The target is a DUF6527 family protein from Bradyrhizobium.

Target sequence: MKNWVRQLLEAIGWIPRTELVAVISEDHPDQASLSPGVLHVVGGKDYQKWAYLKCPCKCGAVIMLSLATTRRPNWEVAVDWLNRPTVRPSVWQTDGCYSHFWINEGHVKWVKDTGTRPPLKNFYA

Starting minibinder sequence: DEDEDEDEDNYKIIIYPQLKKDDNTYEVWVSATDKDGNEVTDEKKLKKIAKKVAKEFKKQYPDKKIIIYPAGQKLLPQ

Predicted complex (target, then binder):
Amino acid sequence: MKNWVRQLLEAIGWIPRTELVAVISEDHPDQASLSPGVLHVVGGKDYQKWAYLKCPCKCGAVIMLSLATTRRPNWEVAVDWLNRPTVRPSVWQTDGCYSHFWINEGHVKWVKDTGTRPPLKNFYA
Amino acid sequence: DEDEDEDEDNYKIIIYPQLKKDDNTYEVWVSATDKDGNEVTDEKKLKKIAKKVAKEFKKQYPDKKIIIYPAGQKLLPQ
């Protein structure tokens, strides 16, 4: 499974252009140098702990999602053979841009209420 | 469950809303910290906070199913 295979399939029109590519590492990324279009999974072959991505709205915010099954809330990331991530459930930034979206096979699908402030919050933002 | 006057100065409420796969259910994870920075673990206080969060979510999303859970590290039973 190689990124070039995915890029070939995109070029011939068999799959749509990928917006997010998964990268897996046991190390946490340097958040300041995290590349747009990359979803960094902290973990190994048999475990996942965190996912990091820059907000797809391009506001510059870094989103950190817990993948731990012992912590709530958590998310689940599935990475396919083309390195395309699927994230469940939805991601909602509860401050800043209030982006609300799904990630499906490397594509961002915006939820209708993206940009809307969530009801009732007291945040230490 | 009558301890309702403590919510203003003593608690910071943080919500983590998640829209589920059915596009119709919000599971909202809630944590609260007191003025000392300690996580609120009292079930009666969390239940009162959950009712308030659910009411506010239902006002904005009347057609969605709203379920409130305590956020944090989950151990097996309870």

Every structure here, and every gain, loss or lack of change in binding, is computed rather than measured.

Problem: Binder Trp29, on the second strand, rests against target Arg72 and Pro73. In which direction does p.Trp29Asp push predicted binding?

Solution: Sharply upward. Asp29 keeps both neighbours and adds a salt bridge to Arg72, which also gains a hydrogen bond from binder Gln18 and contact with binder Glu27. An acid probably complements this exposed arginine better than a bulky ring does. This variant becomes the current lead.

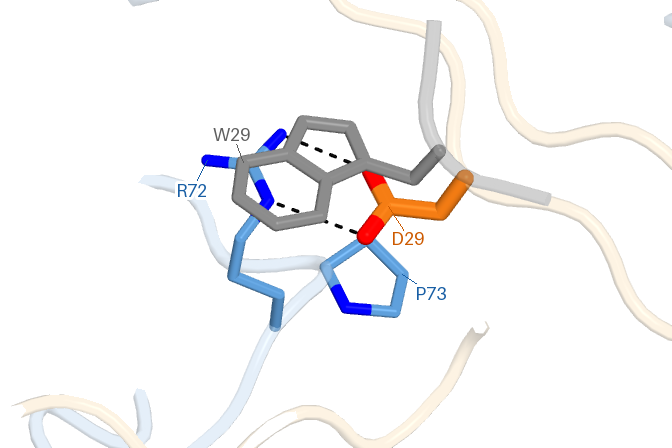
The p.Trp29Asp swap beside target Arg72 and Pro73, with the old side chain gray, the new one orange and target residues blue. Here and below, any dashes link polar atoms that lie close in one sampled model; the text follows the consensus of the predictions, so the two can differ.

Problem: Binder Ile14, on the first strand, makes no lasting contact with the target. Is p.Ile14Val positive, negative or null for predicted affinity?

Solution: Null, most likely. Valine stays clear of the target too, and both branched residues suit a strand. The current lead keeps isoleucine.

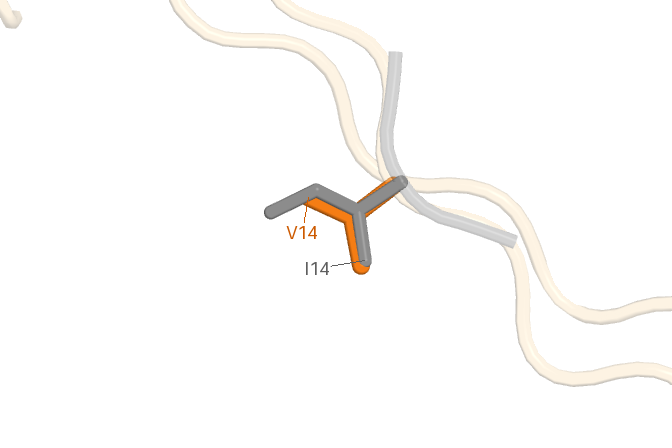
The p.Ile14Val swap, with no target residue near enough to draw.

Problem: Binder Gly72, in a loop, hydrogen-bonds through its backbone to target Arg71 and Arg72. Up, down or flat: modelled binding after p.Gly72Trp?

Solution: Far down. The variant has no reliable docked structure and is dropped. A loop lying this close to the target may have no room for a side chain, or may need glycine's unusual backbone freedom.

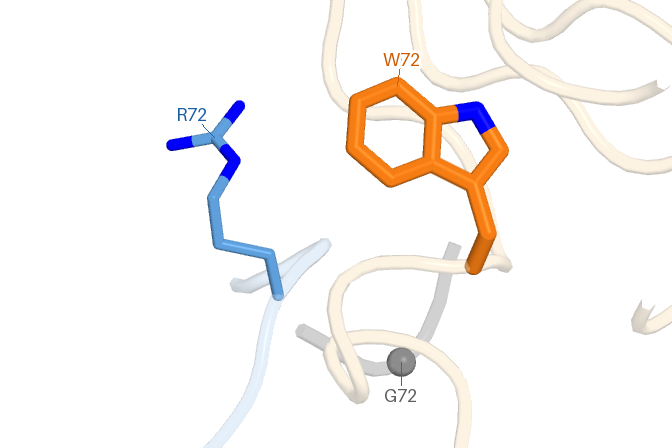
The p.Gly72Trp swap near target Arg72, with the variant overlaid on the earlier pose.

Problem: Next along that loop, binder Gln73 forms a backbone-to-backbone hydrogen bond with target Arg72. Would p.Gln73Gly be predicted to mature affinity?

Solution: No, it erodes predicted affinity, so glutamine stays. Gly73 loses the bond and only grazes target Arg71, while binder Gln18 and Glu27 let go of Arg72. A second consecutive glycine may leave the loop too loose to hold its place.

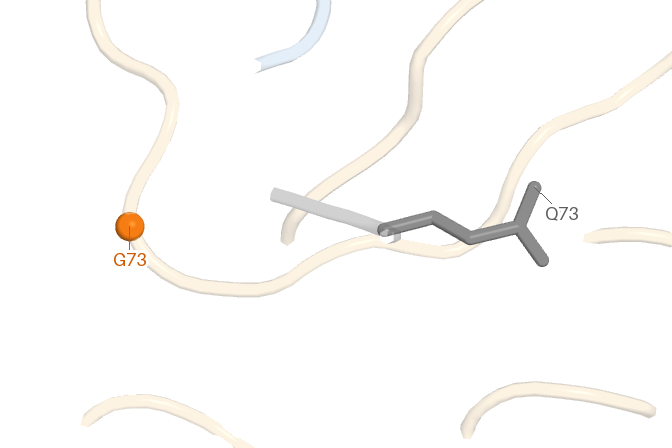
The p.Gln73Gly swap, with the old binder overlaid on the new pose and no target residue near enough to draw.

Problem: Binder Lys52, on the second helix, has no steady partner on the target. Which way does p.Lys52Met move computed binding?

Solution: Nowhere; it stays about level. Methionine finds no partner either. Binder Lys20 slips off target Pro89 and binder Glu27 off target Arg72, apparently at little cost. The swap is not kept.

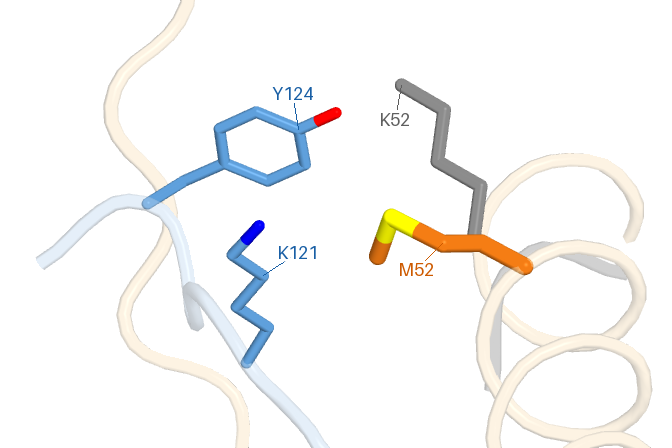
The p.Lys52Met swap near target Lys121 and Tyr124.

Problem: Binder Asn10, in a loop, just brushes target Tyr124 and Ala125. How does p.Asn10Asp rate for predicted affinity: positive, negative or null?

Solution: Null, most likely. Asp10 only brushes Tyr124, and binder Lys20 again leaves target Pro89. At this fringe of the interface, the added charge seems to have nothing to work with. The current lead is unchanged.

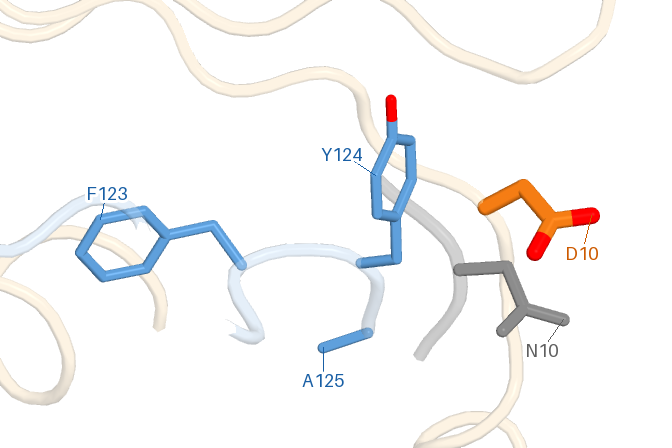
The p.Asn10Asp swap beside target Phe123, Tyr124 and Ala125.

Problem: Back at binder Gly72, the backbone bonds to target Arg71 and Arg72. Is predicted binding up, down or flat after p.Gly72Asp?

Solution: Steeply down, and glycine stays. Asp72 forms a salt bridge with Arg71 and keeps the backbone bond to Arg72, but the pose shifts. Binder Gln73 and Leu75 lose their backbone bonds to target Arg72 and Thr70, respectively. As with tryptophan, a side chain here seems to disturb the loop's fit, and a matching charge does not compensate.

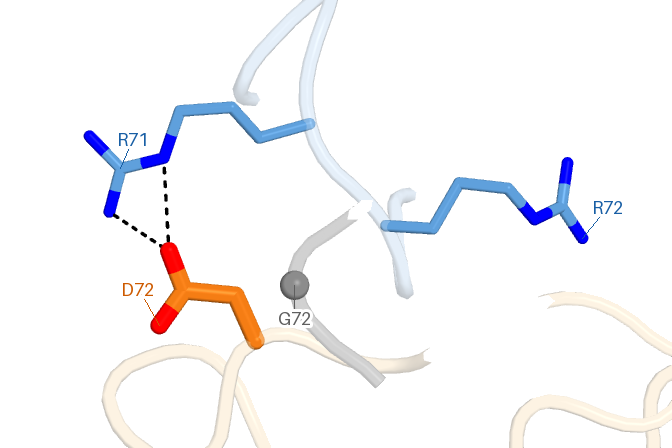
The p.Gly72Asp swap beside target Arg71 and Arg72.

Problem: Binder Glu56, on the second helix, lightly touches target Pro119. Does p.Glu56Lys count as affinity-maturing in the prediction?

Solution: No, predicted affinity falls, and the swap is discarded. Lys56 lies against target Leu120 and Lys121, so added contact alone is no guarantee of a gain. Placing one positive charge beside another may be the cost.

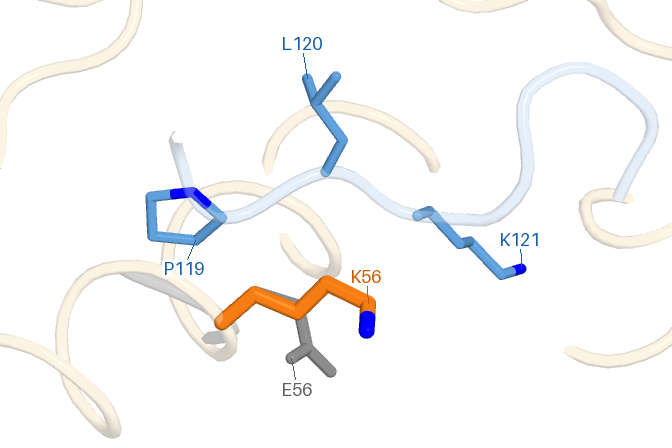
The p.Glu56Lys swap beside target Pro119, Leu120 and Lys121.

Problem: Binder Asp29 sits against target Arg72 and Pro73, forming a salt bridge with the arginine. In which direction does p.Asp29Asn push modelled binding?

Solution: Downward. Asn29 touches the same residues, but the salt bridge disappears, along with the contacts that binder Gln18 and Glu27 make to Arg72. Asparagine is nearly the same shape as aspartate, which suggests that the charge itself matters. Asp29 stays.

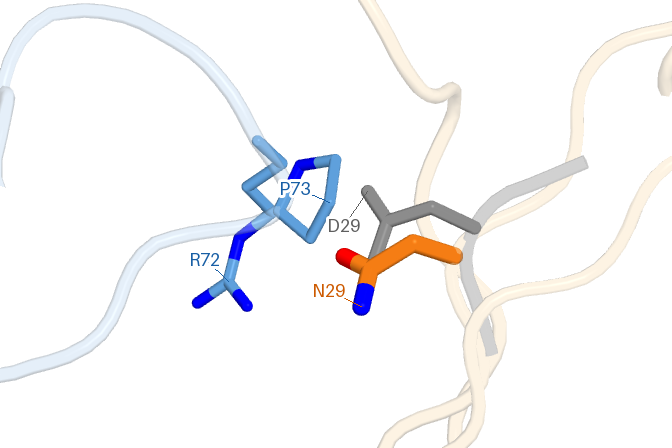
The p.Asp29Asn swap beside target Arg72 and Pro73.

Problem: Binder Gln60, on the second helix, leans on target Pro119. Rate p.Gln60Lys as positive, negative or null for predicted affinity.

Solution: Strongly negative. No trustworthy pose emerges, leaving no new contacts to explain the drop. Lysine may be unwelcome near target Arg117, though that is a guess. The current lead keeps glutamine.

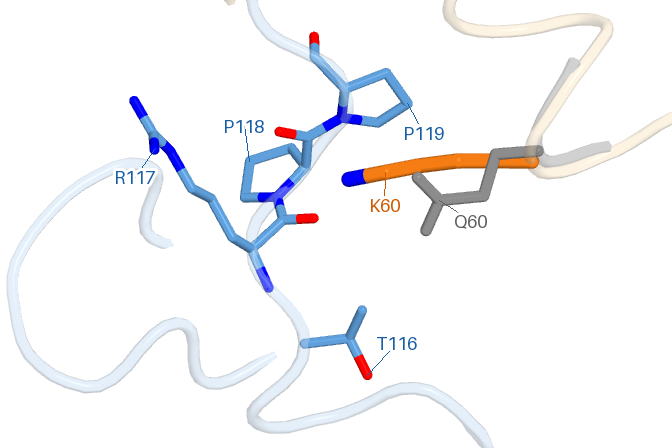
The p.Gln60Lys swap near target Thr116, Arg117, Pro118 and Pro119, with the variant overlaid on the earlier pose.

Problem: Binder Tyr26, on the second strand, contacts target Trp92 and His100 and hydrogen-bonds to target Asp113. Up, down or flat: computed binding after p.Tyr26Val?

Solution: Up. Val26 touches only Trp92, and binder Gln18 and Glu27 lose contacts with target Arg72. However, binder Ile15 now meets target Thr94, binder Phe57 meets Trp92, and binder Gln60 hydrogen-bonds to the backbone of target Arg117. The smaller side chain may let the surrounding surfaces settle together. This variant, which also carries Asp29, becomes the current lead.

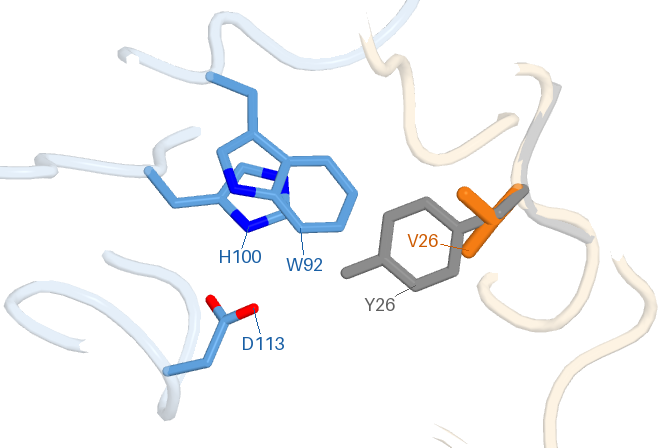
The p.Tyr26Val swap beside target Trp92, His100 and Asp113.

Problem: Binder Lys21, in a loop, skims target Arg88 and Trp102. Would p.Lys21Asp be expected to mature affinity?

Solution: No, predicted affinity stays flat. Asp21 settles against Arg88 and forms a salt bridge, so the contacts alone don't explain the result. Perhaps an exposed pair on a flexible loop gains little over contact with water. The swap is not carried forward.

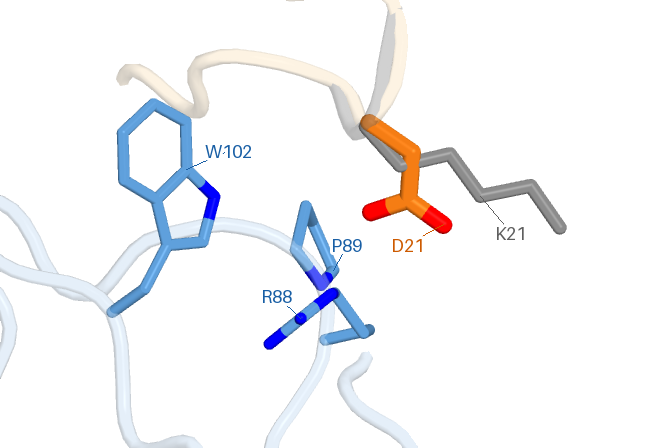
The p.Lys21Asp swap beside target Arg88, Pro89 and Trp102.

Problem: Binder Gln18, on the first strand, hydrogen-bonds to the backbone of target Asn74 and nestles against target Trp75 and Pro89. Where does p.Gln18Phe send predicted binding?

Solution: Far downward, with no dependable pose. Phenylalanine cannot make the side-chain hydrogen bond, and its ring may also crowd the site. Gln18 remains.

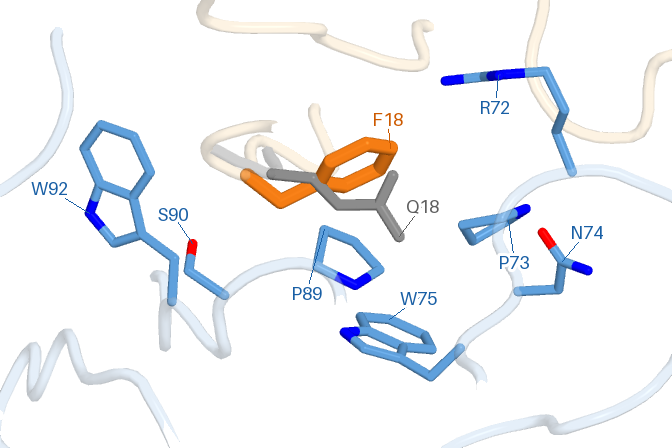
The p.Gln18Phe swap among target residues including Asn74, Trp75, Pro89 and Trp92.

Problem: With Val26 in place, binder Asp29 still touches target Pro73 and pairs with target Arg72. Is the reversal p.Asp29Trp positive, negative or null for modelled affinity?

Solution: Heavily negative, and the complex can no longer be placed with confidence. Like asparagine, tryptophan gives up the charge that appears to secure Arg72, and its bulk may add to the trouble. Aspartate is retained.

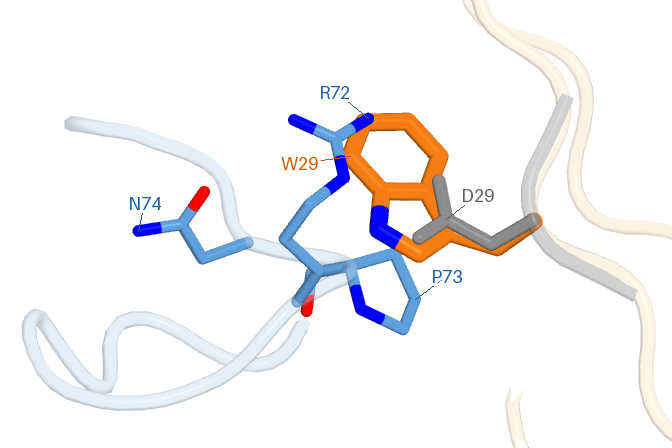
The p.Asp29Trp swap near target Arg72, Pro73 and Asn74, with the variant overlaid on the earlier pose.

Problem: In the current lead with Val26, binder Gly72 still bonds through its backbone to target Arg71 and Arg72. Up, down or flat: predicted binding after p.Gly72Trp in this setting?

Solution: Far down again, without a credible pose. The change at binder position 26 does not appear to relax the loop's need for glycine, which stays.

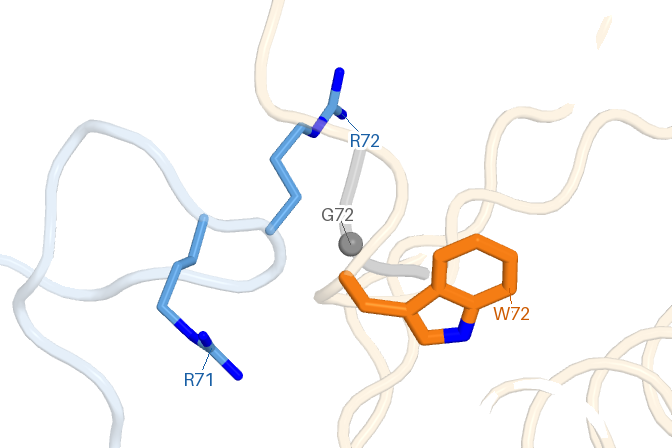
The p.Gly72Trp swap beside target Arg71 and Arg72.

Problem: Binder Gln18 touches target Trp75 and Pro89 while bonding to the backbone of target Asn74. Would p.Gln18Leu be an affinity-maturing change in the model?

Solution: No, it severely erodes predicted affinity and yields no reliable pose, so it is dropped. Leucine is close to glutamine in size, yet fares as poorly as phenylalanine. The missing polar group is the likelier shared cause.

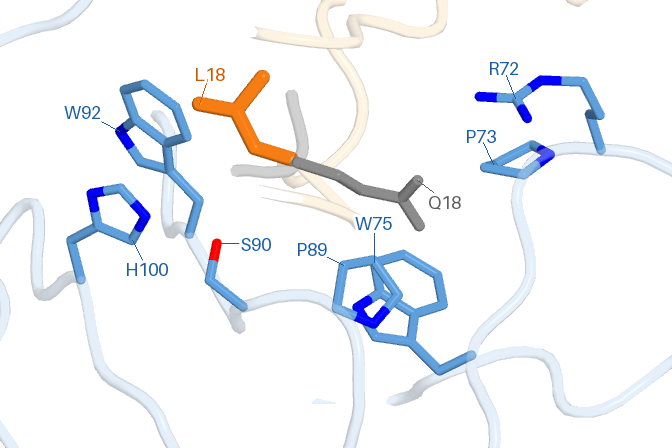
The p.Gln18Leu swap among target residues including Trp75, Pro89 and Trp92, with the variant overlaid on the earlier pose.

The best design overall is p.Tyr26Val + p.Trp29Asp, predicted to bind far better than the start and with a confidently modelled interface.

Final sequence: DEDEDEDEDNYKIIIYPQLKKDDNTVEVDVSATDKDGNEVTDEKKLKKIAKKVAKEFKKQYPDKKIIIYPAGQKLLPQ

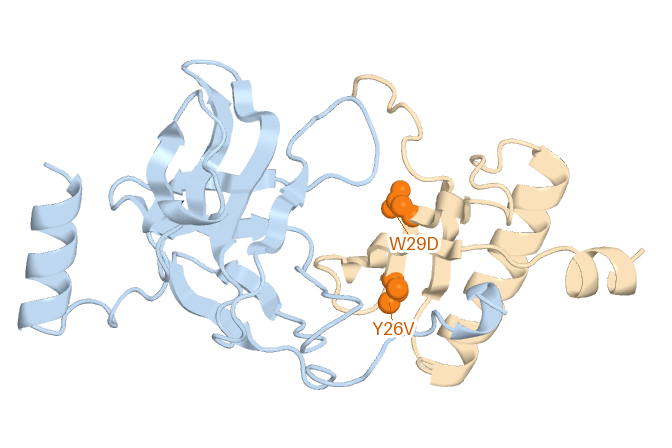
The whole final complex, with the target pale blue, the binder pale orange and the side chains that differ from the start as orange spheres.

So what does this target want? Around its Thr70 to Pro73 loop, the predictions favor both charge pairing and a close backbone fit. That means an aspartate at binder position 29, facing target Arg72, and a glycine at binder position 72. Binder Gln73 and Leu75 add backbone hydrogen bonds to the same loop.

On the binder's first strand, the predictions favor a polar glutamine at position 18, reaching the backbone of target Asn74. Its neighbour Leu19 bonds to target Ser90 and fits against target His100, Trp102 and Val111, though no variant tests it. Target Trp92 gathers binder Pro17, Val26, Phe57 and Tyr61, and at position 26 a compact valine is preferred to tyrosine. Near target Pro119, binder Glu56 and Gln60 are worth keeping.

The predictions argue against a neutral residue at binder position 29, a side chain at 72, glycine at 73, a greasy residue at 18, and lysine at 56 or 60. The swaps tried at binder positions 10, 14, 21 and 52 make little computed difference. A new salt bridge is not enough in itself: it accompanies a predicted gain only at position 29, where the surrounding contacts hold.